The target is the DUF4468 domain-containing protein from Ekhidna.

Target sequence: MLLFSLNLVFAQKTYNTEIKSARLNLEGKSLSGYSTQFDFDREDVRKGWWEYAREFGSPLNMKTYYKITIPSETTDGNVDLEIFTQTTEIKGGSSFFLGVANKKYDEQAKSMILDFKKNIYIDYYIELITFRIDKSDDLGKQYRDEELERKRAEILKQINQLEEEVEWLKNKIKTIEKSN

Starting minibinder: MSFEEIFKEKAEQAIEQLQQIVDDADDDDDDDVSFESLVSELRKIYKDFRRFLVKQVSKFGPQGLKLALEYLSEIREYLYEVLLQLIDIFMNN

Predicted starting complex, target first:
């Protein structure tokens, strides 16, 4: 029961690999693609996607959606690959759409959504762990400098609680990585 | 050299780099190395690998991108195993 109380301090997130066929209206034209839901708000997922996509393509804000261009590196007449995404608000979080105009890439679109989604959820838990490891380290320094026995015991109790929280967060990451 | 051979060689290099971070952290008595900095190094290795694979895929079409994303998934799994080991090192030391 105490471990559950400690875990309730954390924001509770539910990761899943559900992907559904969907459509996006691109200025009067319909693009088929895929969508998934996050229990992160729209702004977090939208910014996360921008940072994800800029690693391999050139994202452009089209006001109501993003267009990511992956340049063709050849002179063979290959055409740039265009990816279209939109993040929208829904009850309890957000919905993320990804579609590729060239339908030869549909399987890859689904794989990219899953990789992006895992990055978002695991990065969230990594940030929570990093904060706690840093706090534990700082408390360790305070413990070395503290002479009063009662205060030393209090510091150790806080360190032990942080270690329990880190262990729980580790298990969340492990569970997410094994999901597929 | 086929794109499969190129991706495999790059994946093996990424795995070696990830493992080296854990090996160095486990053997290191230096108090100056932070957990945050090692996590940053892990993320950089993964991002560099993703950038490399996806850029190569523009040359090799849909099947190349499929294989690249499969290797990316394998490297991500390995990265998270390394991350869990780093957490154990810092919380037990």
């Amino acid at each position: 029961m105490l471990l559950f109380s400690l875990n309730l301090v954390f924001a509770q997130k539910t990761y899943n690999t559900e992907i559904k066929s969907a459509r996006l209206n691109l200025e009067g034209k319909s693009l088929s693609g895929y969508s998934t839901q996050f229990d992160f708000d729209r702004e977090d997922v939208r910014k996360g996607w921008w940072e994800y996509a800029r690693e391999f393509g050139s994202p452009l804000n089209m006001k109501t959606y993003y267009k990511i261009t992956i340049p063709s590196e050849t002179t063979d007449g290959n055409v740039d690959l265009e990816i279209f995404t939109q993040t929208t608000e829904i009850k309890g979080g957000s919905s993320f759409f990804l579609g590729v105009a060239n339908k030869k890439y549909d399987e890859q679109a689904k794989s990219m959504i899953l990789d992006f989604k895992k990055n978002i959820y695991i990065d969230y838990y990594i940030e929570l762990i990093t904060f706690r490891i840093d706090k534990s380290d700082d408390l360790g320094k305070q413990y070395r400098d503290e002479e009063l026995e009662r205060k030393r015991a209090e510091i150790l109790k806080q360190i032990n609680q942080l270690e329990e929280e880190v262990e729980w967060l580790k298990n969340k990451i492990k569970t997410i990585e094994k999901s597929n | 050299m086929s794109f499969e051979e190129i991706f495999k060689e790059k994946a093996e290099q990424a795995i070696e780099q990830l493992q080296q971070i854990v090996d160095d952290a486990d053997d290191d008595d230096d108090d100056d190395v932070s957990f945050e900095s090692l996590v940053s190094e892990l993320r950089k290795i993964y991002k560099d690998f993703r950038r490399f694979l996806v850029k190569q895929v523009s040359k090799f079409g849909p099947q190349g991108l499929k294989l690249a994303l499969e290797y990316l998934s394998e490297i991500r799994e390995y990265l998270y195993e390394v991350l869990l080991q780093l957490i154990d090192i810092f919380m037990n030391n």

Every structure and binding outcome here was predicted by computer, not measured.

The first trial changed the binder's Arg43 to Tyr, in helix 2, and Ala68 to Gln, in helix 3. By the model, the result was more likely to bind. Arg43 had formed salt bridges with the target's Asp123 and Glu127, whereas the tyrosine lay against Asp123 and hydrogen-bonded to it. Gln68 reached the target's Phe56, where the small alanine had made no lasting contact. The binder also shifted on the target, rearranging other contacts, so neither change could take the credit alone. This design became the current lead.

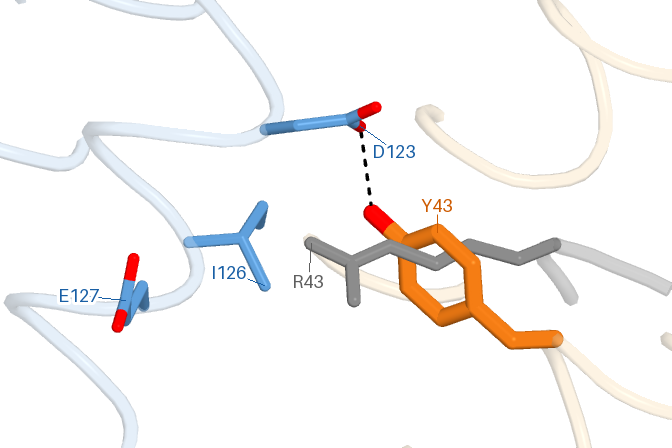
Arg43 to Tyr, with the old side chain in gray, the new one in orange, and the target's Asp123, Ile126 and Glu127 in blue. These views use one predicted model apiece and draw its polar contacts as dashes; the text counts only contacts that most of the models share.

The second trial changed Val57 to Tyr in helix 2 of the current lead, and the model judged it less likely to bind. Neither the valine nor the much larger tyrosine kept in touch with the target, so the contacts did not explain the loss. Val57 stayed.

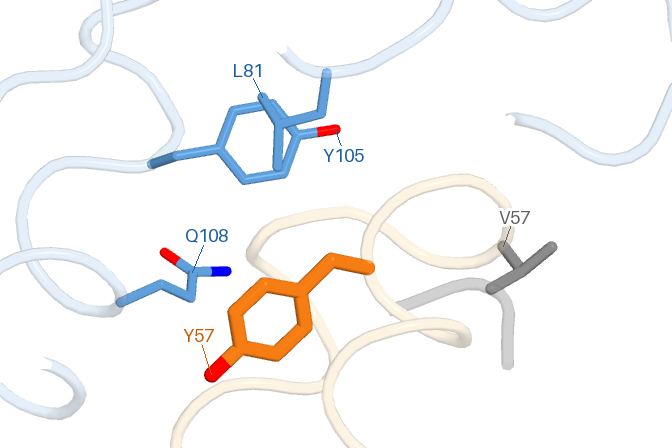
Val57 to Tyr, with the old binder overlaid on the new pose and the target's Leu81, Tyr105 and Gln108 shown.

The third trial changed Val54 to Lys in the same helix. Binding became more likely, by the model. The valine had simply rested against the target's Glu55. The lysine lay along both Arg54 and Glu55 of the target and hydrogen-bonded to the backbone of Arg54 and Gly57. A target helix gives way to a loop there, and exposed carbonyl oxygens at such a spot plausibly suited a long, positively charged side chain. The current lead now carried Tyr43, Lys54 and Gln68.

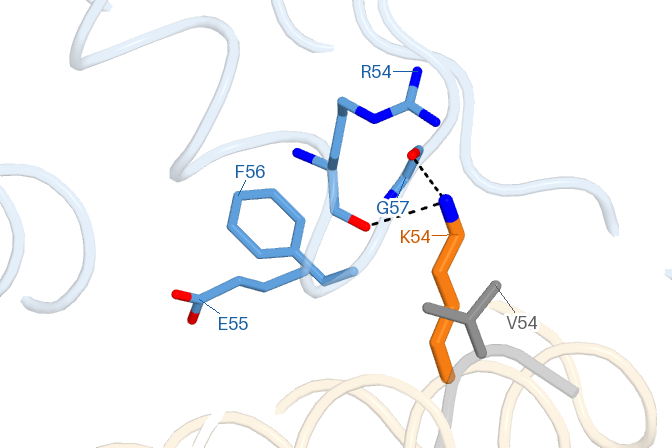
Val54 to Lys, with the target's Arg54, Glu55, Phe56 and Gly57.

In the fourth trial, changing Glu36 to Phe in helix 2 left the design about as likely to bind as the current lead, by the model. The glutamate had touched the target's Thr130 while sitting near another negative charge, Asp134. Phenylalanine kept the Thr130 contact, removed the like-charge pairing and made a backbone hydrogen bond to Asp134. The flat result suggested that the repulsion had cost little, and the change was not kept.

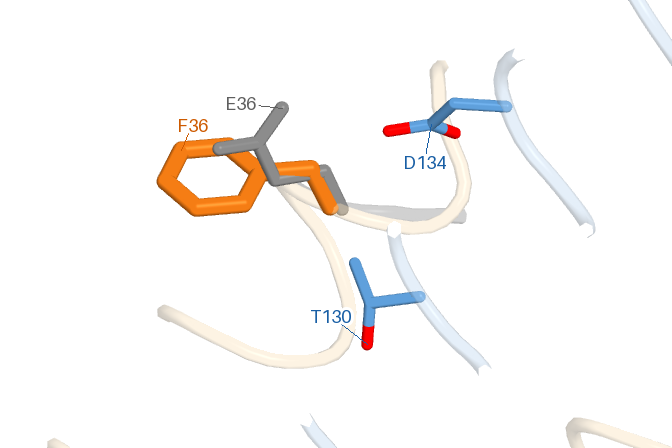
Glu36 to Phe, with the target's Thr130 and Asp134.

The fifth trial changed Ile87 to Thr in helix 3, making binding neither more nor less likely in the model. The isoleucine had nestled against the target's Ile129, Ile133 and Lys170. The smaller, more polar threonine lost Ile129 but held the other two, which was apparently enough. The current lead kept Ile87.

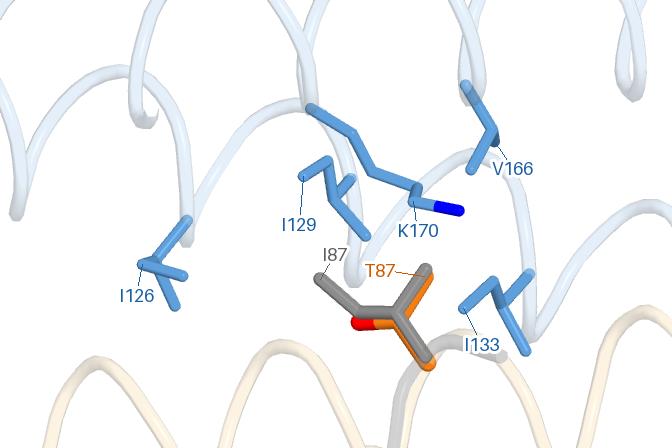
Ile87 to Thr, with the target's Ile126, Ile129, Ile133, Val166 and Lys170.

The sixth trial paired Glu36 to Arg in helix 2 with Leu83 to Ile in helix 3. The predicted likelihood of binding hardly moved. Reversing the charge gave Arg36 salt bridges to the target's Glu127 and Asp134, while Ile83 leaned on the target's Ile126 as the leucine had. Salt bridges exposed to water often add little, which may have been the case here. Neither change was carried forward.

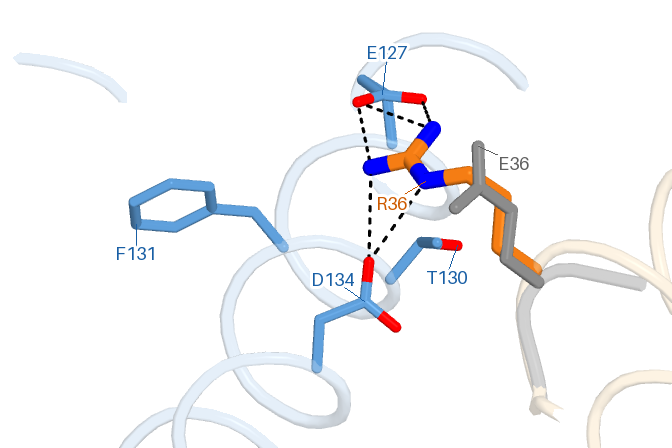
Glu36 to Arg, with the target's Glu127, Thr130, Phe131 and Asp134.

The seventh trial changed Leu72 to Pro and Met91 to Ser, both in helix 3. The model found this design less likely to bind. Leu72 had only brushed the target's Glu55, and the proline made no lasting contact. Met91 had spread across the target's Ile133, Glu163 and Val166, whereas serine just grazed Val166. Proline tends to disrupt helices and serine offers little nonpolar surface, so either could have done the harm. Both were dropped.

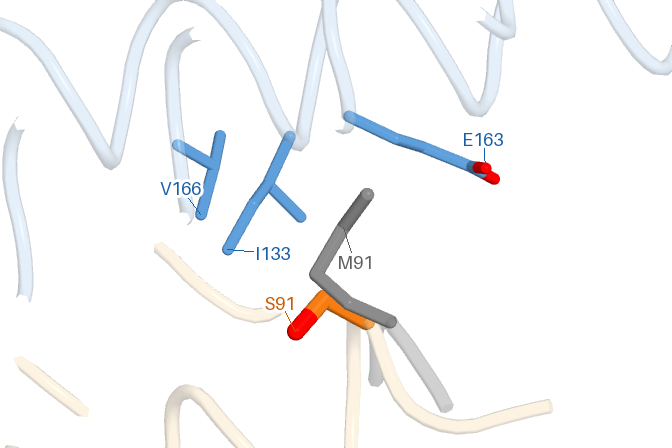
Met91 to Ser, with the target's Ile133, Glu163 and Val166.

The eighth trial combined Asp31 to Glu, in a binder loop, with Leu69 to Phe, in helix 3. Binding was less likely, by the model. Position 31 had no stable partner on the target in either form. Leu69 had fitted against the target's Phe56, Gln108 and Met112, and phenylalanine gave up Gln108. The binder's Pro62 also came away from the target's Ile70, Leu81 and Tyr105. The bulkier ring may have pried this region apart, though it was not tested alone. The current lead stood.

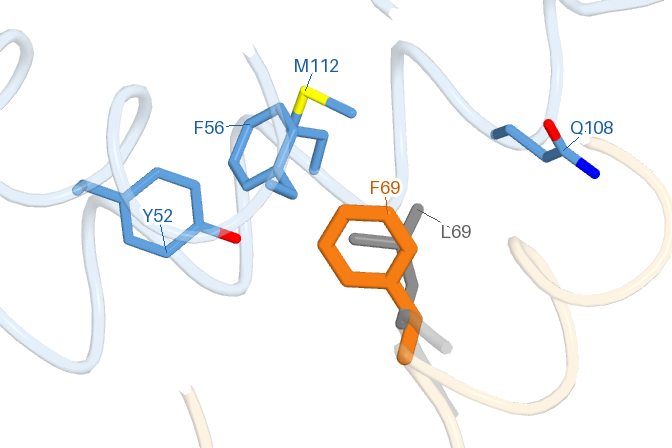
Leu69 to Phe, with the target's Tyr52, Phe56, Gln108 and Met112.

The ninth trial changed Phe90 to Glu near the end of helix 3, and the model rated it about equally likely to bind. Glutamate still touched the target's Ile133, though it brought a negative charge close to the target's Asp137. An aromatic ring therefore seemed dispensable here, but with nothing gained, Phe90 remained.

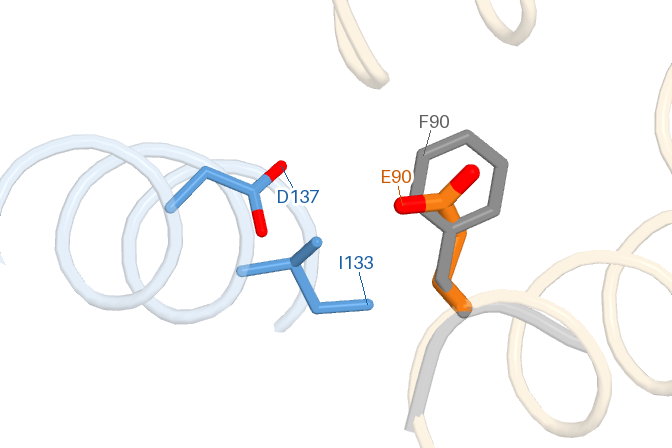
Phe90 to Glu, with the target's Ile133 and Asp137.

The tenth trial changed Gln68 to Lys and Leu72 to Ile in helix 3, giving a design predicted to be less likely to bind. Gln68 had hydrogen-bonded to the backbone of the target's Glu55 and rested on Phe56. Lysine lost that bond and only skimmed the ring, while Ile72 lost the leucine's faint touch on Glu55. The missing glutamine contacts were a plausible cause, although isoleucine, which branches near the backbone, also suits helices less well than leucine. Neither change was kept.

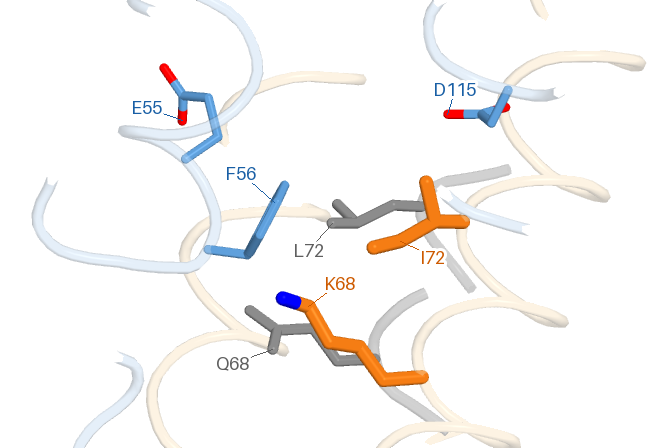
Gln68 to Lys and Leu72 to Ile, with the target's Glu55, Phe56 and Asp115.

The eleventh trial changed the binder's Met91 to Leu, with no real effect on the modelled likelihood of binding. Leucine stayed against the target's Glu163 and Val166 but no longer reached Ile133. A shorter hydrophobic side chain appeared to be an adequate substitute, and the current lead was unchanged.

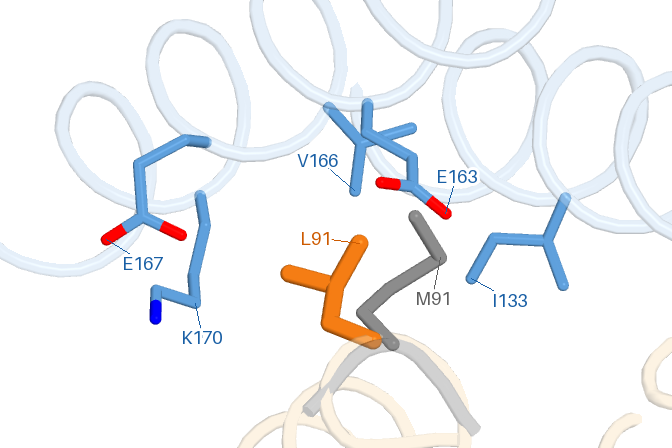
Met91 to Leu, with the target's Ile133, Glu163, Val166, Glu167 and Lys170.

In the twelfth trial, the binder's Phe90 to Tyr left binding about as likely as before, by the model. Tyrosine sat against the target's Ile133 as phenylalanine had, and its added hydroxyl found no partner on the target. Together with the earlier glutamate, this pointed to a permissive position. Phe90 was retained.

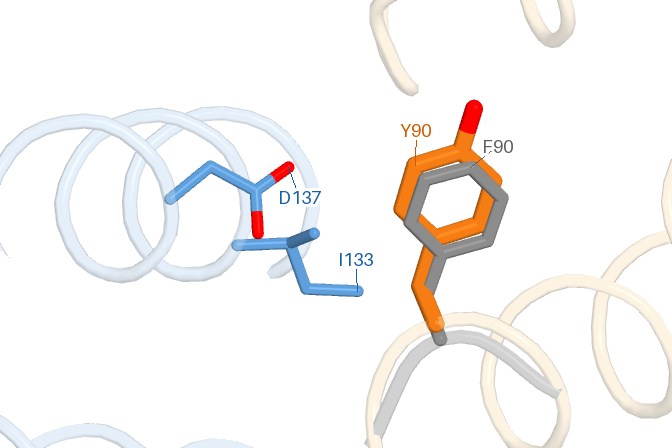
Phe90 to Tyr, with the target's Ile133 and Asp137.

The thirteenth trial brought together Glu36 to Arg and Met91 to Leu. The model considered the result about as likely to bind as the current lead. Arg36 again bridged to the target's Glu127 and Asp134, and Leu91 touched the target's Glu163 and Val166. Binder positions 87 and 91 both lost contact with the target's Ile133, suggesting some slack in that patch. The pair was set aside.

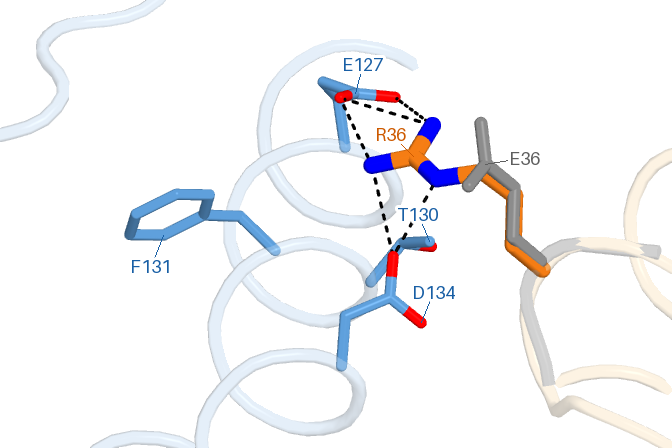
Glu36 to Arg, shown beside the target's Glu127, Thr130, Phe131 and Asp134.

The fourteenth trial changed Gln63 to Asn near the start of helix 3, and the predicted chance of binding held steady. Shortening the side chain by one carbon moved its hydrogen bond from the target's Asn78 to the target's Lys104. One polar contact seemed to substitute for the other, and Gln63 stayed.

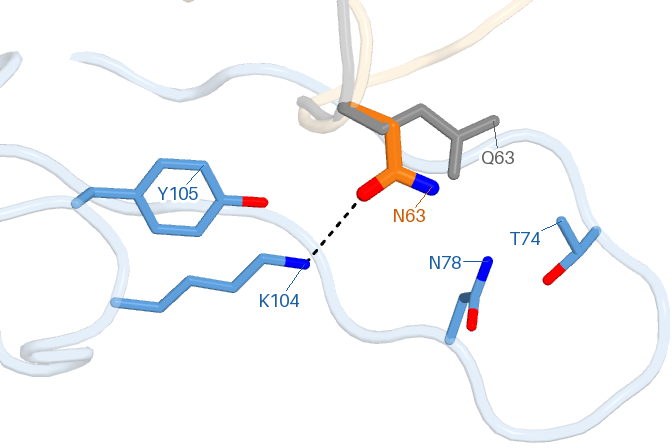
Gln63 to Asn, with the target's Thr74, Asn78, Lys104 and Tyr105.

The fifteenth trial changed the binder's Glu36 to Arg alone. By the model, it was no more or less likely to bind. Arginine kept the contact with the target's Thr130 and once more paired with Glu127 and Asp134. With no second change to mask a benefit, those salt bridges appeared to add little. The current lead kept Glu36.

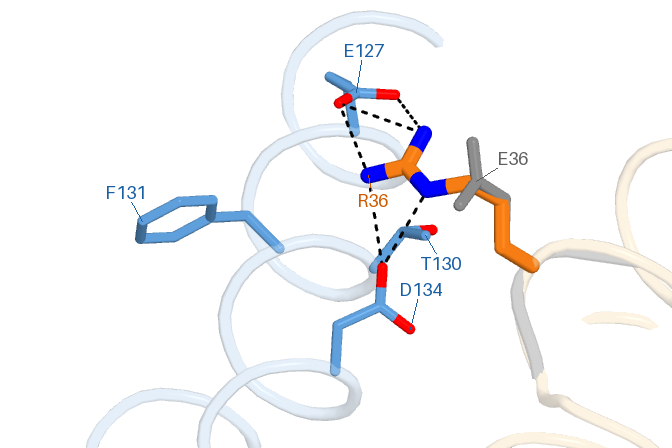
Glu36 to Arg, in close-up with the target's Glu127, Thr130, Phe131 and Asp134.

The sixteenth trial changed Phe35 to Tyr in helix 2 and Arg76 to Thr in helix 3, which made binding less likely in the model. Phe35 had covered the target's Ile129, Thr130 and Ile133, and tyrosine gained a hydrogen bond to Thr130 but lost Ile129. Arg76 had formed salt bridges with the target's Glu55 and Asp123 and lain against Asn119, whereas the short threonine only grazed Asn119. The binder's Arg50 lost its salt bridge to Glu55 too. Weaker charge pairing was a reasonable explanation, but the two changes were not separated. Both were discarded.

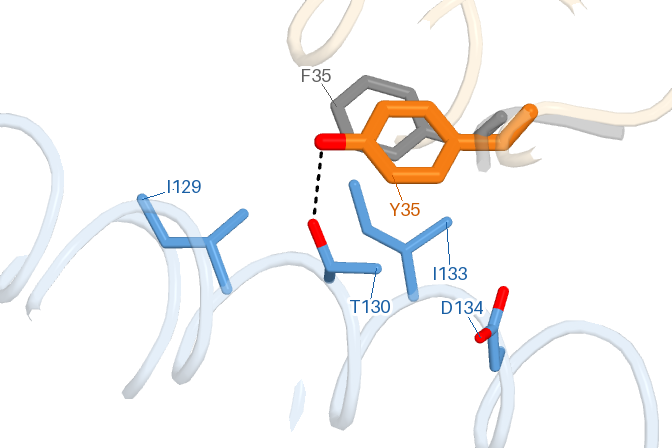
Phe35 to Tyr, with the target's Ile129, Thr130, Ile133 and Asp134.

The seventeenth trial changed Tyr46 to Asn in helix 2 and Lys66 to Gln in helix 3. This design was less likely to bind, by the model. Tyr46 had hydrogen-bonded to the target's Glu55, and the shorter asparagine made no lasting contact. Gln66 stayed against the target's Gln108, as lysine had, and added a hydrogen bond to it. That made the loss of tyrosine the more obvious suspect, though an unproven one. Neither change was adopted.

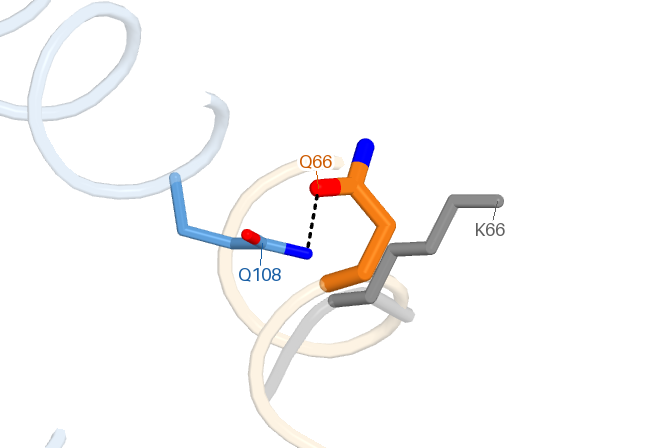
Lys66 to Gln, with the target's Gln108.

The best design overall came from the third trial and carried Arg43 to Tyr, Val54 to Lys and Ala68 to Gln. By the model, it was far more likely to bind than the starting design, and its interface was predicted with confidence.

Final sequence: MSFEEIFKEKAEQAIEQLQQIVDDADDDDDDDVSFESLVSELYKIYKDFRRFLKKQVSKFGPQGLKLQLEYLSEIREYLYEVLLQLIDIFMNN

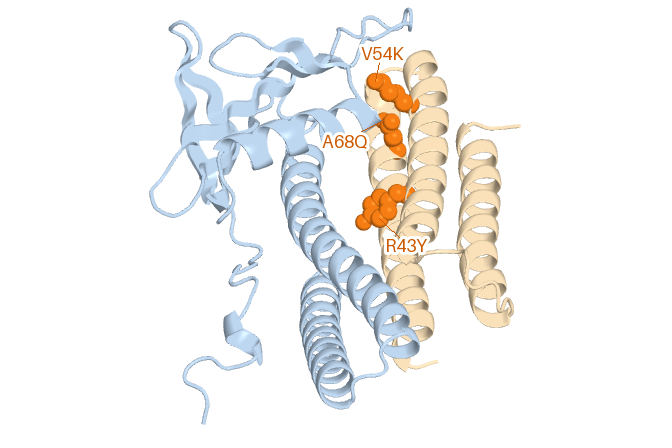
The whole final complex, with the target in pale blue, the binder in pale orange and the side chains that differ from the start as orange spheres.

The predictions favored a binder that used helices 2 and 3 to engage the region around the target's Glu55 and Phe56. Lysine at binder position 54, the only change to help on its own, reached the target's backbone there, as did glutamine at 68. The binder's Tyr46, Arg50 and Arg76 supplied hydrogen bonding and positive charge to Glu55, while its Tyr43, Arg76 and Tyr80 met the target's Asp123. Long side chains able to donate hydrogen bonds seemed to suit these positions.

On either side, the favored design relied on nonpolar packing. Its Pro62, Leu65 and Leu69 covered the target's Phe56, Ile70, Leu81 and Met112, and its Phe35, Leu83, Ile87 and Met91 lined the target's Ile126, Ile129, Ile133 and Val166. Binder positions 36 and 90 accepted quite different side chains, and 63, 83, 87 and 91 accepted modest swaps, all without predicted gain.

The predictions disfavored tyrosine at binder position 57, for no evident reason. With the caveat that each came paired with another change, they also argued against shortening Tyr46, Arg76 or Met91 to small polar residues, and against lysine at 68, a bulky ring at 69 or proline at 72.